# Reviewing a minibinder interface with translation initiation factor 2 subunit beta

Target, translation initiation factor 2 subunit beta: MDLKNYDDLLDEAYNKIPENVKQSSRFEIPNVKLRYEGKNTYITNFNKIIDTLNRSRKHFIGIFLKNVGTMGEIRGNQLFLKSRFKHTVLDRLIKEYAKEYILCNVCNKPDTRITKEGRKQVLKCTACGARTEIKEK

Starting binder, 76 residues: PSKYEEELEELIEEEERAMRKLAHALELALLSAKSPEHAAEIRRDYGEYEIQMKAWFKEMKREIRKKLKEERAANQ

Co-folded model of the target and the binder:
Amino acid sequence: MDLKNYDDLLDEAYNKIPENVKQSSRFEIPNVKLRYEGKNTYITNFNKIIDTLNRSRKHFIGIFLKNVGTMGEIRGNQLFLKSRFKHTVLDRLIKEYAKEYILCNVCNKPDTRITKEGRKQVLKCTACGARTEIKEK
Amino acid sequence: PSKYEEELEELIEEEERAMRKLAHALELALLSAKSPEHAAEIRRDYGEYEIQMKAWFKEMKREIRKKLKEERAANQ
């Protein structure tokens, strides 16, 4: 009898959770799934990560690649990075993006959007009403 | 380093991520528990998922380590 794939087991485990509970933790950023090709890295679940972040691909990519420090581009539903990276490094950088551009500095909820007010970018929280400036340096 | 050593490292890291995901799913499932007895059932069910996942990773690691041993023997 073949061993059941770990991905299928995880899907079963999550499917047992009531939907209302899953909705309350909906902002759980998936960990990266990586494929290596020579000295290069592909994030194979890039679209799932972007869907969870609920930000434009362009905004995320511009900031993420700068923080990673390498060339990269979207290839199909994957993100190509020109270097090898460990899962933990990429997971941390994605969480840092979320902390700065998604999570409210007051209530820590992800119910936010970025708006321009003059030359400033402002993170508006729709859960608690907080407005915090995003510093551009 | 051998491509098999890199594959093994990737698999070990993937297992660590998979176990964290399962632990998070257990925490969510426990939020729905209606009684201590229901919570014990949830913990038992998720314990079985953990055992099966570890068995899958153990077999995959065994296969990679076998190929690495064969590669090293061929390079002597």

Two binder helices lay against the target's N-terminal region. The first ran past target Tyr6, Leu10 and Tyr14 toward Ile17, Pro18 and Val21, while the second covered target Leu3, Tyr6, Leu9, Ala13 and Lys16. All structures and effects described here came from computation, not from experiment.

Each mutant was compared with the parent sequence, meaning the best design up to that point. Mutations always refer to binder residues.

## Along the target's N-terminal helix

Ala25 to Tyr, in the first helix, was predicted to bind better. Alanine had reached only target Tyr14, whereas the tyrosine also lay against Leu10, Ala13 and Ile17. The ring probably covered a hydrophobic patch that a methyl group had left open. This mutant became the parent sequence.

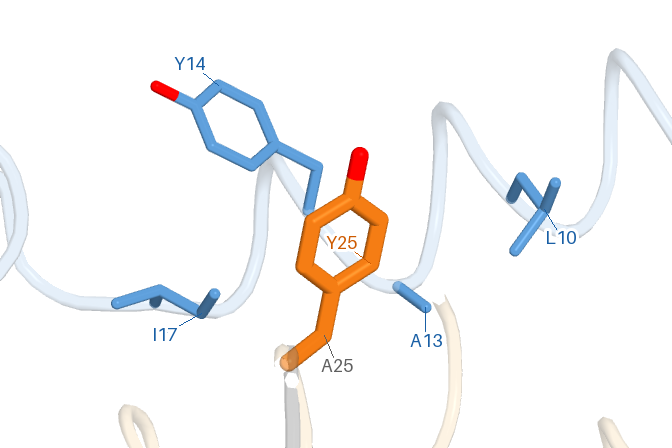
Ala25 to Tyr near target Leu10, Ala13, Tyr14 and Ile17, with the old binder laid onto the new pose, the old side chain gray, the new one orange and target residues blue. Throughout, dashed lines are the polar contacts of just the one model drawn; the text follows the consensus of the predictions, so the two can differ.

Tyr49 to Arg and Glu59 to Asp, made together in the second helix, were expected to hurt. Tyr49 had rested on target Leu9, Glu12, Ala13 and Lys16, and Glu59 on Leu3. The mutant could not be placed reliably. A positive charge beside target Leu9 and Lys16 may have been unfavorable, but the mutations were not separated, and both were dropped.

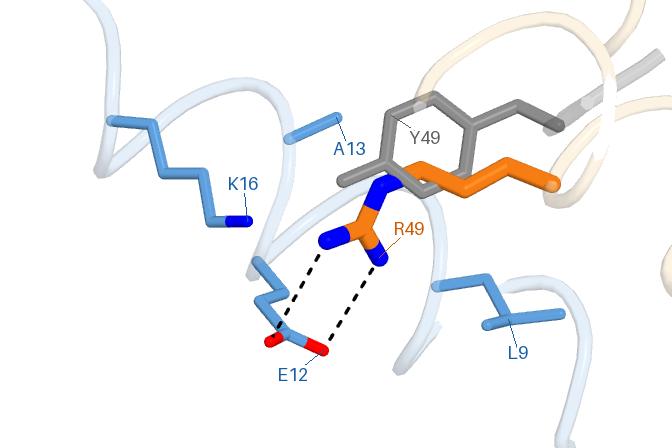
Tyr49 to Arg beside target Leu9, Glu12, Ala13 and Lys16.

Glu14 to Asp, in the first helix, left predicted affinity about the same. The shorter acid gave up a hydrogen bond and most of its contact with target Tyr6, suggesting that these contributed little. Glu14 stayed.

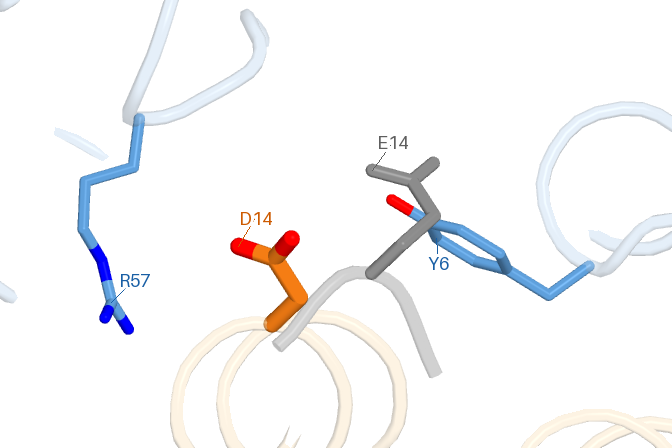
Glu14 to Asp with target Tyr6 and Arg57.

Asp45 to Glu, in the second helix, also made no clear difference to the modelled interaction. Aspartate had formed a salt bridge with target Lys16, which glutamate only grazed. Such ion pairs often add little when water competes for both charges. Asp45 was retained.

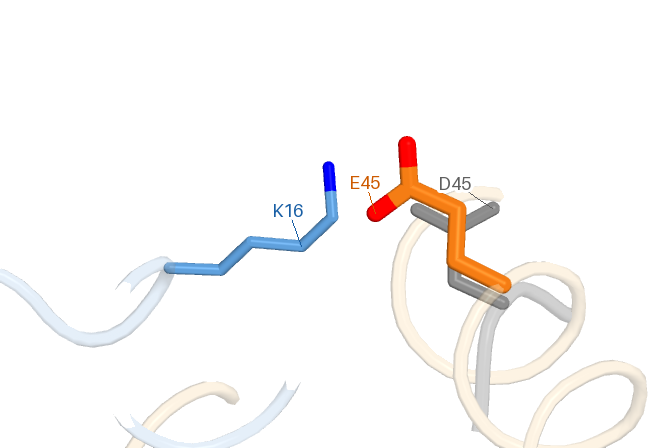
Asp45 to Glu next to target Lys16.

With Ala29 to Ser and Tyr46 to Val, one in each helix, the modelled interaction got weaker. Ala29 had only brushed target Ile17, while Tyr46 had covered target Ala13 and hydrogen-bonded to its backbone. No trustworthy pose emerged. Losing the ring was a plausible cause, though the serine could have contributed, and neither mutation was kept.

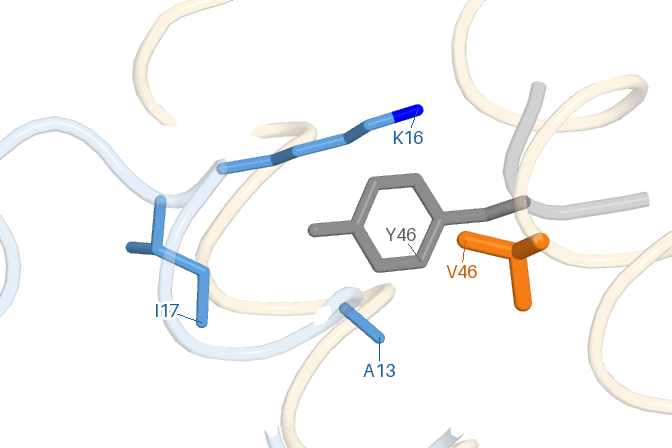
Tyr46 to Val among target Ala13, Lys16 and Ile17.

## The target's loops and the rim of the site

For Lys21 to Arg, in the first helix, predicted affinity was higher. Lysine had touched target Leu10 and Asn54. Arginine kept the Leu10 contact and hydrogen-bonded to the backbone of target Thr112, while binder Arg17 gained a backbone hydrogen bond to target Asn54. These bonds apparently outweighed the nearby positive charges of target Arg55 and Arg113. Arg21 joined the parent sequence.

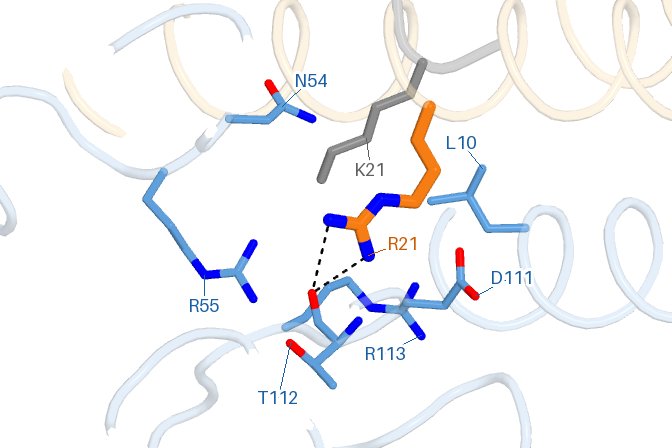
Lys21 to Arg with target Leu10, Asn54, Arg55, Asp111, Thr112 and Arg113.

The mutant combining Glu13 to His and Ser32 to Tyr, both in the first helix, was predicted to bind worse. Glu13 had scarcely reached target Ser56; histidine packed against target Arg57 and hydrogen-bonded to it. Position 32 traded target Pro18 for Val21. Meanwhile, binder Arg17 lost its contacts with target Asn54 and Arg55, which may have cost more than was gained. Neither mutation could be blamed alone, and both were discarded.

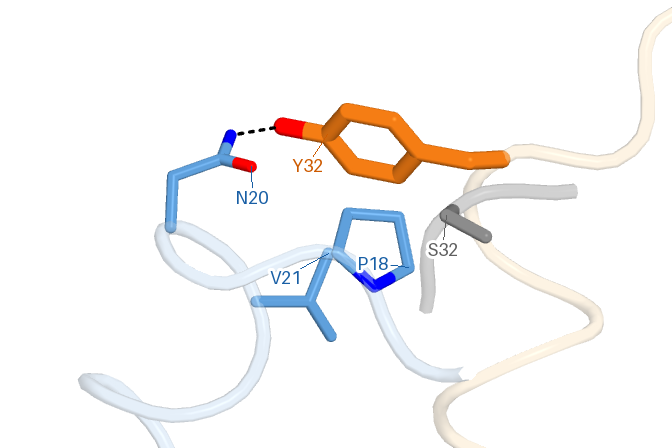
Ser32 to Tyr near target Pro18, Asn20 and Val21.

Asp45 to Glu, repeated in the parent sequence that now carried Arg21, again left predicted binding essentially unchanged. The salt bridge to target Lys16 gave way to a glancing contact, as before, and aspartate remained.

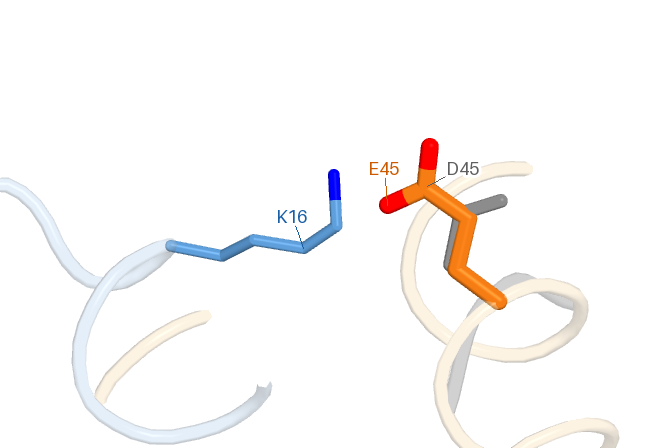
Asp45 to Glu and target Lys16.

## The hydrophobic face from target Tyr6 to Val21

Tyr49 to Ile strengthened the modelled interaction. Isoleucine met the same target residues as tyrosine: Leu9, Glu12, Ala13 and Lys16. Binder Asp45 and Tyr46 now packed against target Lys16, although the Asp45 salt bridge disappeared, as did the contact between binder Tyr25 and target Leu10. A more compact side chain may have let the second helix settle closer while still filling the space. Ile49 was carried forward.

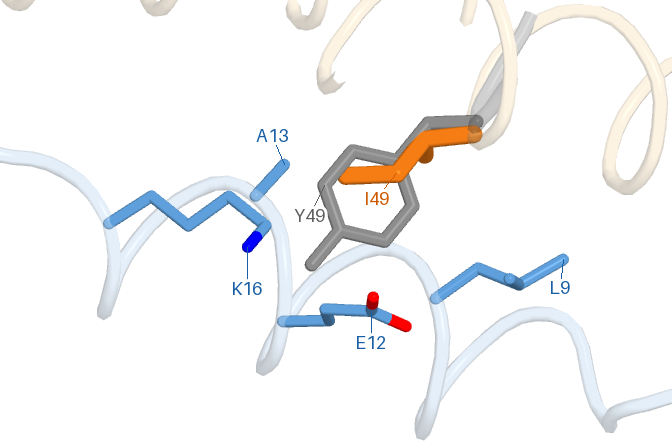
Tyr49 to Ile against target Leu9, Glu12, Ala13 and Lys16.

Reverting Tyr25 to Ala made predicted affinity far lower. In this parent sequence, the tyrosine covered target Ala13, Tyr14 and Ile17 and also reached target Asp111, with which it formed a hydrogen bond. With alanine, no dependable pose was found. Tyr25 appeared to be an anchor linking the target's helix to a loop distant in sequence, and it was kept.

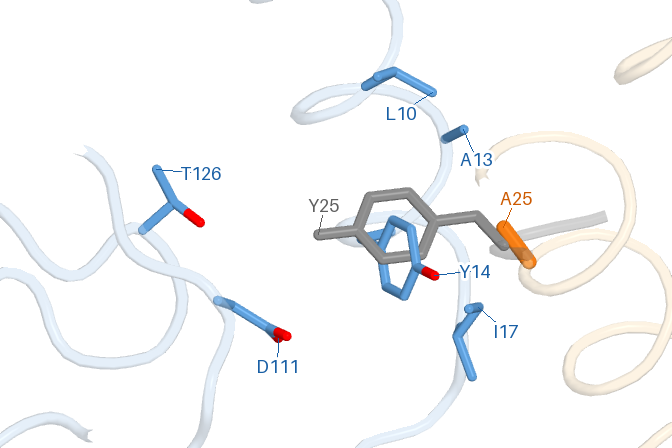
Tyr25 to Ala with target Leu10, Ala13, Tyr14, Ile17, Asp111 and Thr126.

Phe57 to Gln, in the second helix, was expected to hurt. Glutamine still touched target Tyr6, and binder Trp56 picked up target Lys4, but binder Glu14 lost its hydrogen bond to Tyr6. A polar amide was probably a poorer partner for that ring than phenylalanine, which stayed.

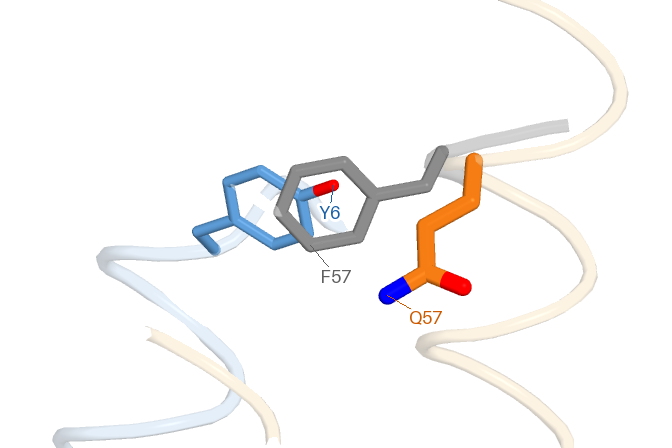
Phe57 to Gln beside target Tyr6.

Phe57 to Trp was predicted to bind worse as well. Both rings packed against target Tyr6, so the contacts did not explain the decline. Taken with the glutamine result, it suggested that this position needed both the nonpolar character and the size of phenylalanine. The parent sequence was unchanged.

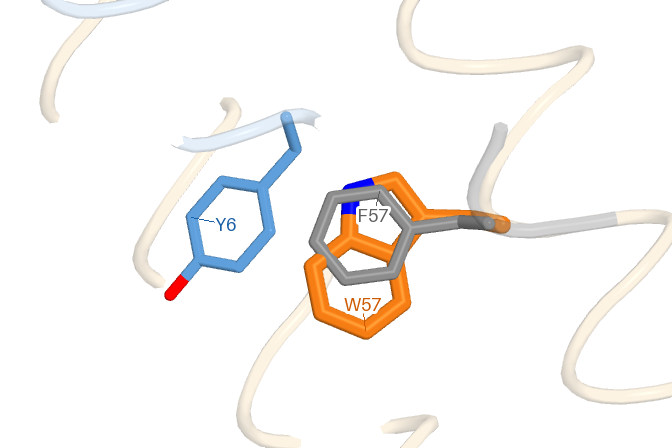
Phe57 to Trp beside target Tyr6.

Tyr46 to Phe was about neutral for predicted affinity. The ring stayed on target Ala13 and Lys16, the hydrogen bond to the Ala13 backbone vanished, and binder Asp45 regained its salt bridge to target Lys16. Either the hydroxyl mattered little or the salt bridge made up for it. Tyr46 was retained.

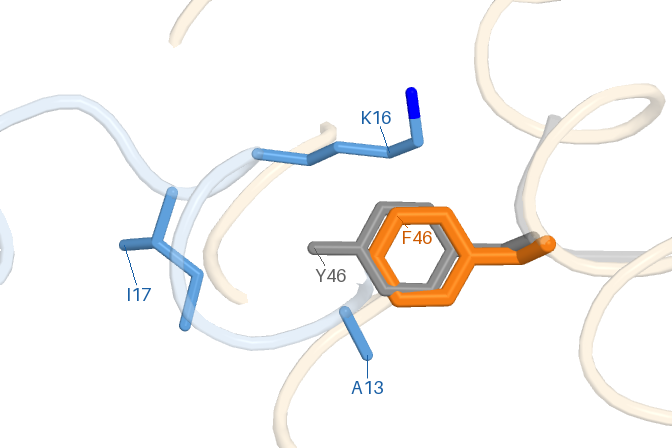
Tyr46 to Phe near target Ala13, Lys16 and Ile17.

Leu28 to Phe, in the first helix, weakened the modelled interaction. Leucine had nestled against target Ile17, Val21 and Ser25, and phenylalanine lost the Ser25 contact. The flat ring presumably matched this surface less well than a branched chain, so Leu28 remained.

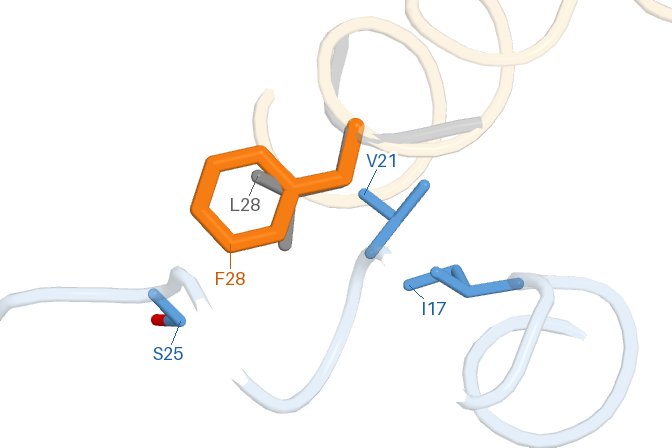
Leu28 to Phe with target Ile17, Val21 and Ser25.

## The loop at target Asp111 and the surface around Leu9

After Arg21 to Tyr, predicted affinity was lower. Tyrosine kept target Leu10 but exchanged the Asp111 contact and Thr112 backbone hydrogen bond for packing on Arg113 and a bond to the Ile114 backbone. Binder Arg17 lost target Asn54 and Arg55, despite new contacts from binder Arg20, His24 and Tyr25. Since arginine had also outperformed lysine, its long reach and multiple hydrogen-bond donors probably suited this loop. Arg21 stayed.

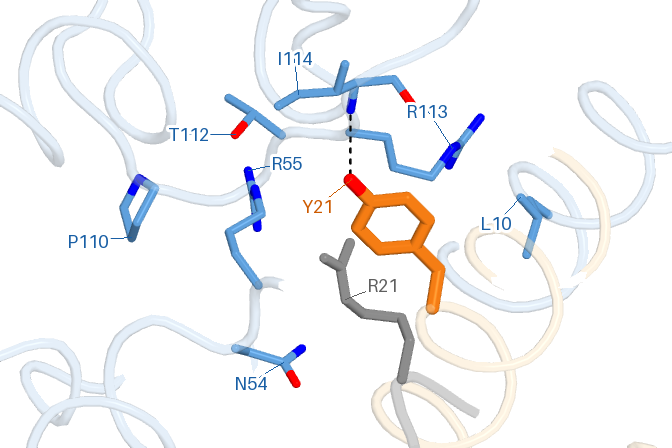
Arg21 to Tyr with target Leu10, Asn54, Arg55, Pro110, Thr112, Arg113 and Ile114.

Ile49 to Val was predicted to bind worse. One carbon smaller, valine only skimmed target Leu9 and no longer met Glu12, Ala13 or Lys16. Binder Leu22 and Tyr25 gained target Leu10, but binder Arg21 and Tyr25 stopped packing on target Asp111, and binder Asp45 on target Lys16. Valine seemed to underfill a space for which tyrosine had been too bulky, and Ile49 was kept.

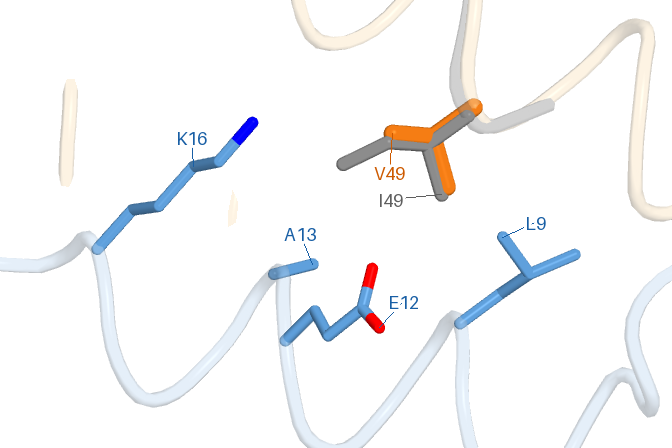
Ile49 to Val near target Leu9, Glu12, Ala13 and Lys16.

Ala18 to Gly in the first helix, together with Gln52 to Trp in the second, was expected to help. Position 18 had only marginal contact with target Tyr6 either way. Gln52 had touched target Leu9, and tryptophan extended that contact to Leu3 and Lys4, while binder Leu31 lost target Val21. The broad indole was the likelier source of the gain, but neither mutation was tested alone. Both were adopted.

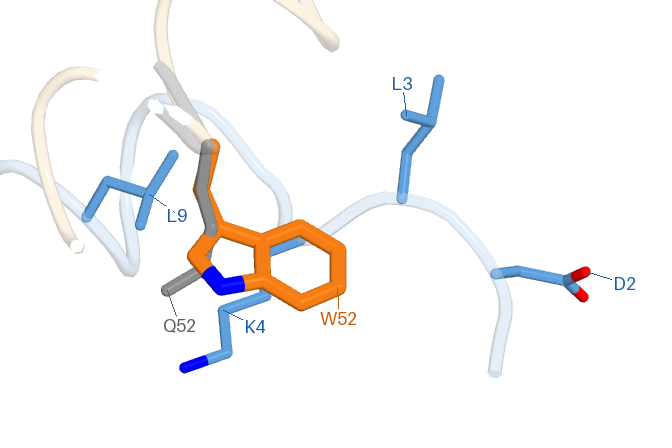
Gln52 to Trp with target Asp2, Leu3, Lys4 and Leu9.

## The assembled interface

The best design overall carried Ala18 to Gly, Lys21 to Arg, Ala25 to Tyr, Tyr49 to Ile and Gln52 to Trp. It was predicted to bind far better than the starting binder, and its interface was modelled with confidence.

Final binder: PSKYEEELEELIEEEERGMRRLAHYLELALLSAKSPEHAAEIRRDYGEIEIWMKAWFKEMKREIRKKLKEERAANQ

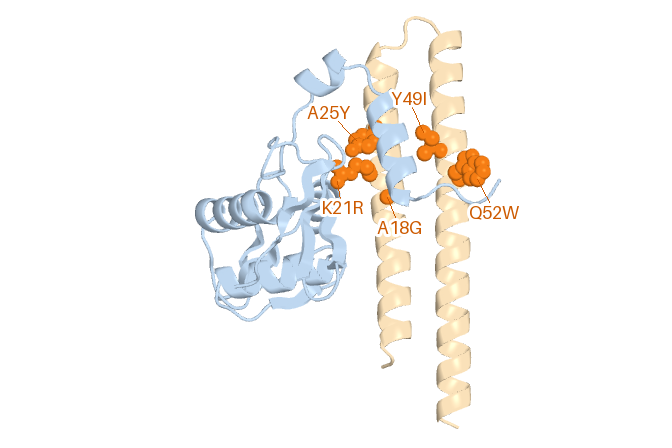
The whole final complex, with the target pale blue, the binder pale orange and side chains that differ from the start as orange spheres.

## What the target wants from a binder

The predictions favored well-fitted hydrophobic cover along the target's N-terminal helix. Binder position 25 showed the clearest need, for a large side chain such as tyrosine that spanned target Ala13, Tyr14 and Ile17 and hydrogen-bonded to Asp111. Isoleucine did best at 49, over target Leu9 and Ala13, as did leucine at 28, by target Ile17 and Val21, and phenylalanine at 57, against target Tyr6. Position 46 accepted either tyrosine or phenylalanine. Tryptophan at 52 covered target Leu3 and Leu9, though it shared its credit with Gly18. Binder Met53 and Trp56 completed the packing around target Tyr6 but were never varied.

On the polar side, the models preferred arginine at 21, which in the final complex formed a salt bridge with target Asp111 and hydrogen bonds to the Pro110 and Thr112 backbone. Binder Arg17 and Arg20, neither of them mutated, engaged target Asn54, and Arg20 also paired with target Asp51. The choice between aspartate and glutamate at 14 or 45 mattered little.

The predictions argued against shrinking positions 25 or 49, enlarging 28 or 57, making 57 polar, or putting tyrosine at 21. They also suggested caution over any mutation that pulled binder Arg17 away from target Asn54 and Arg55.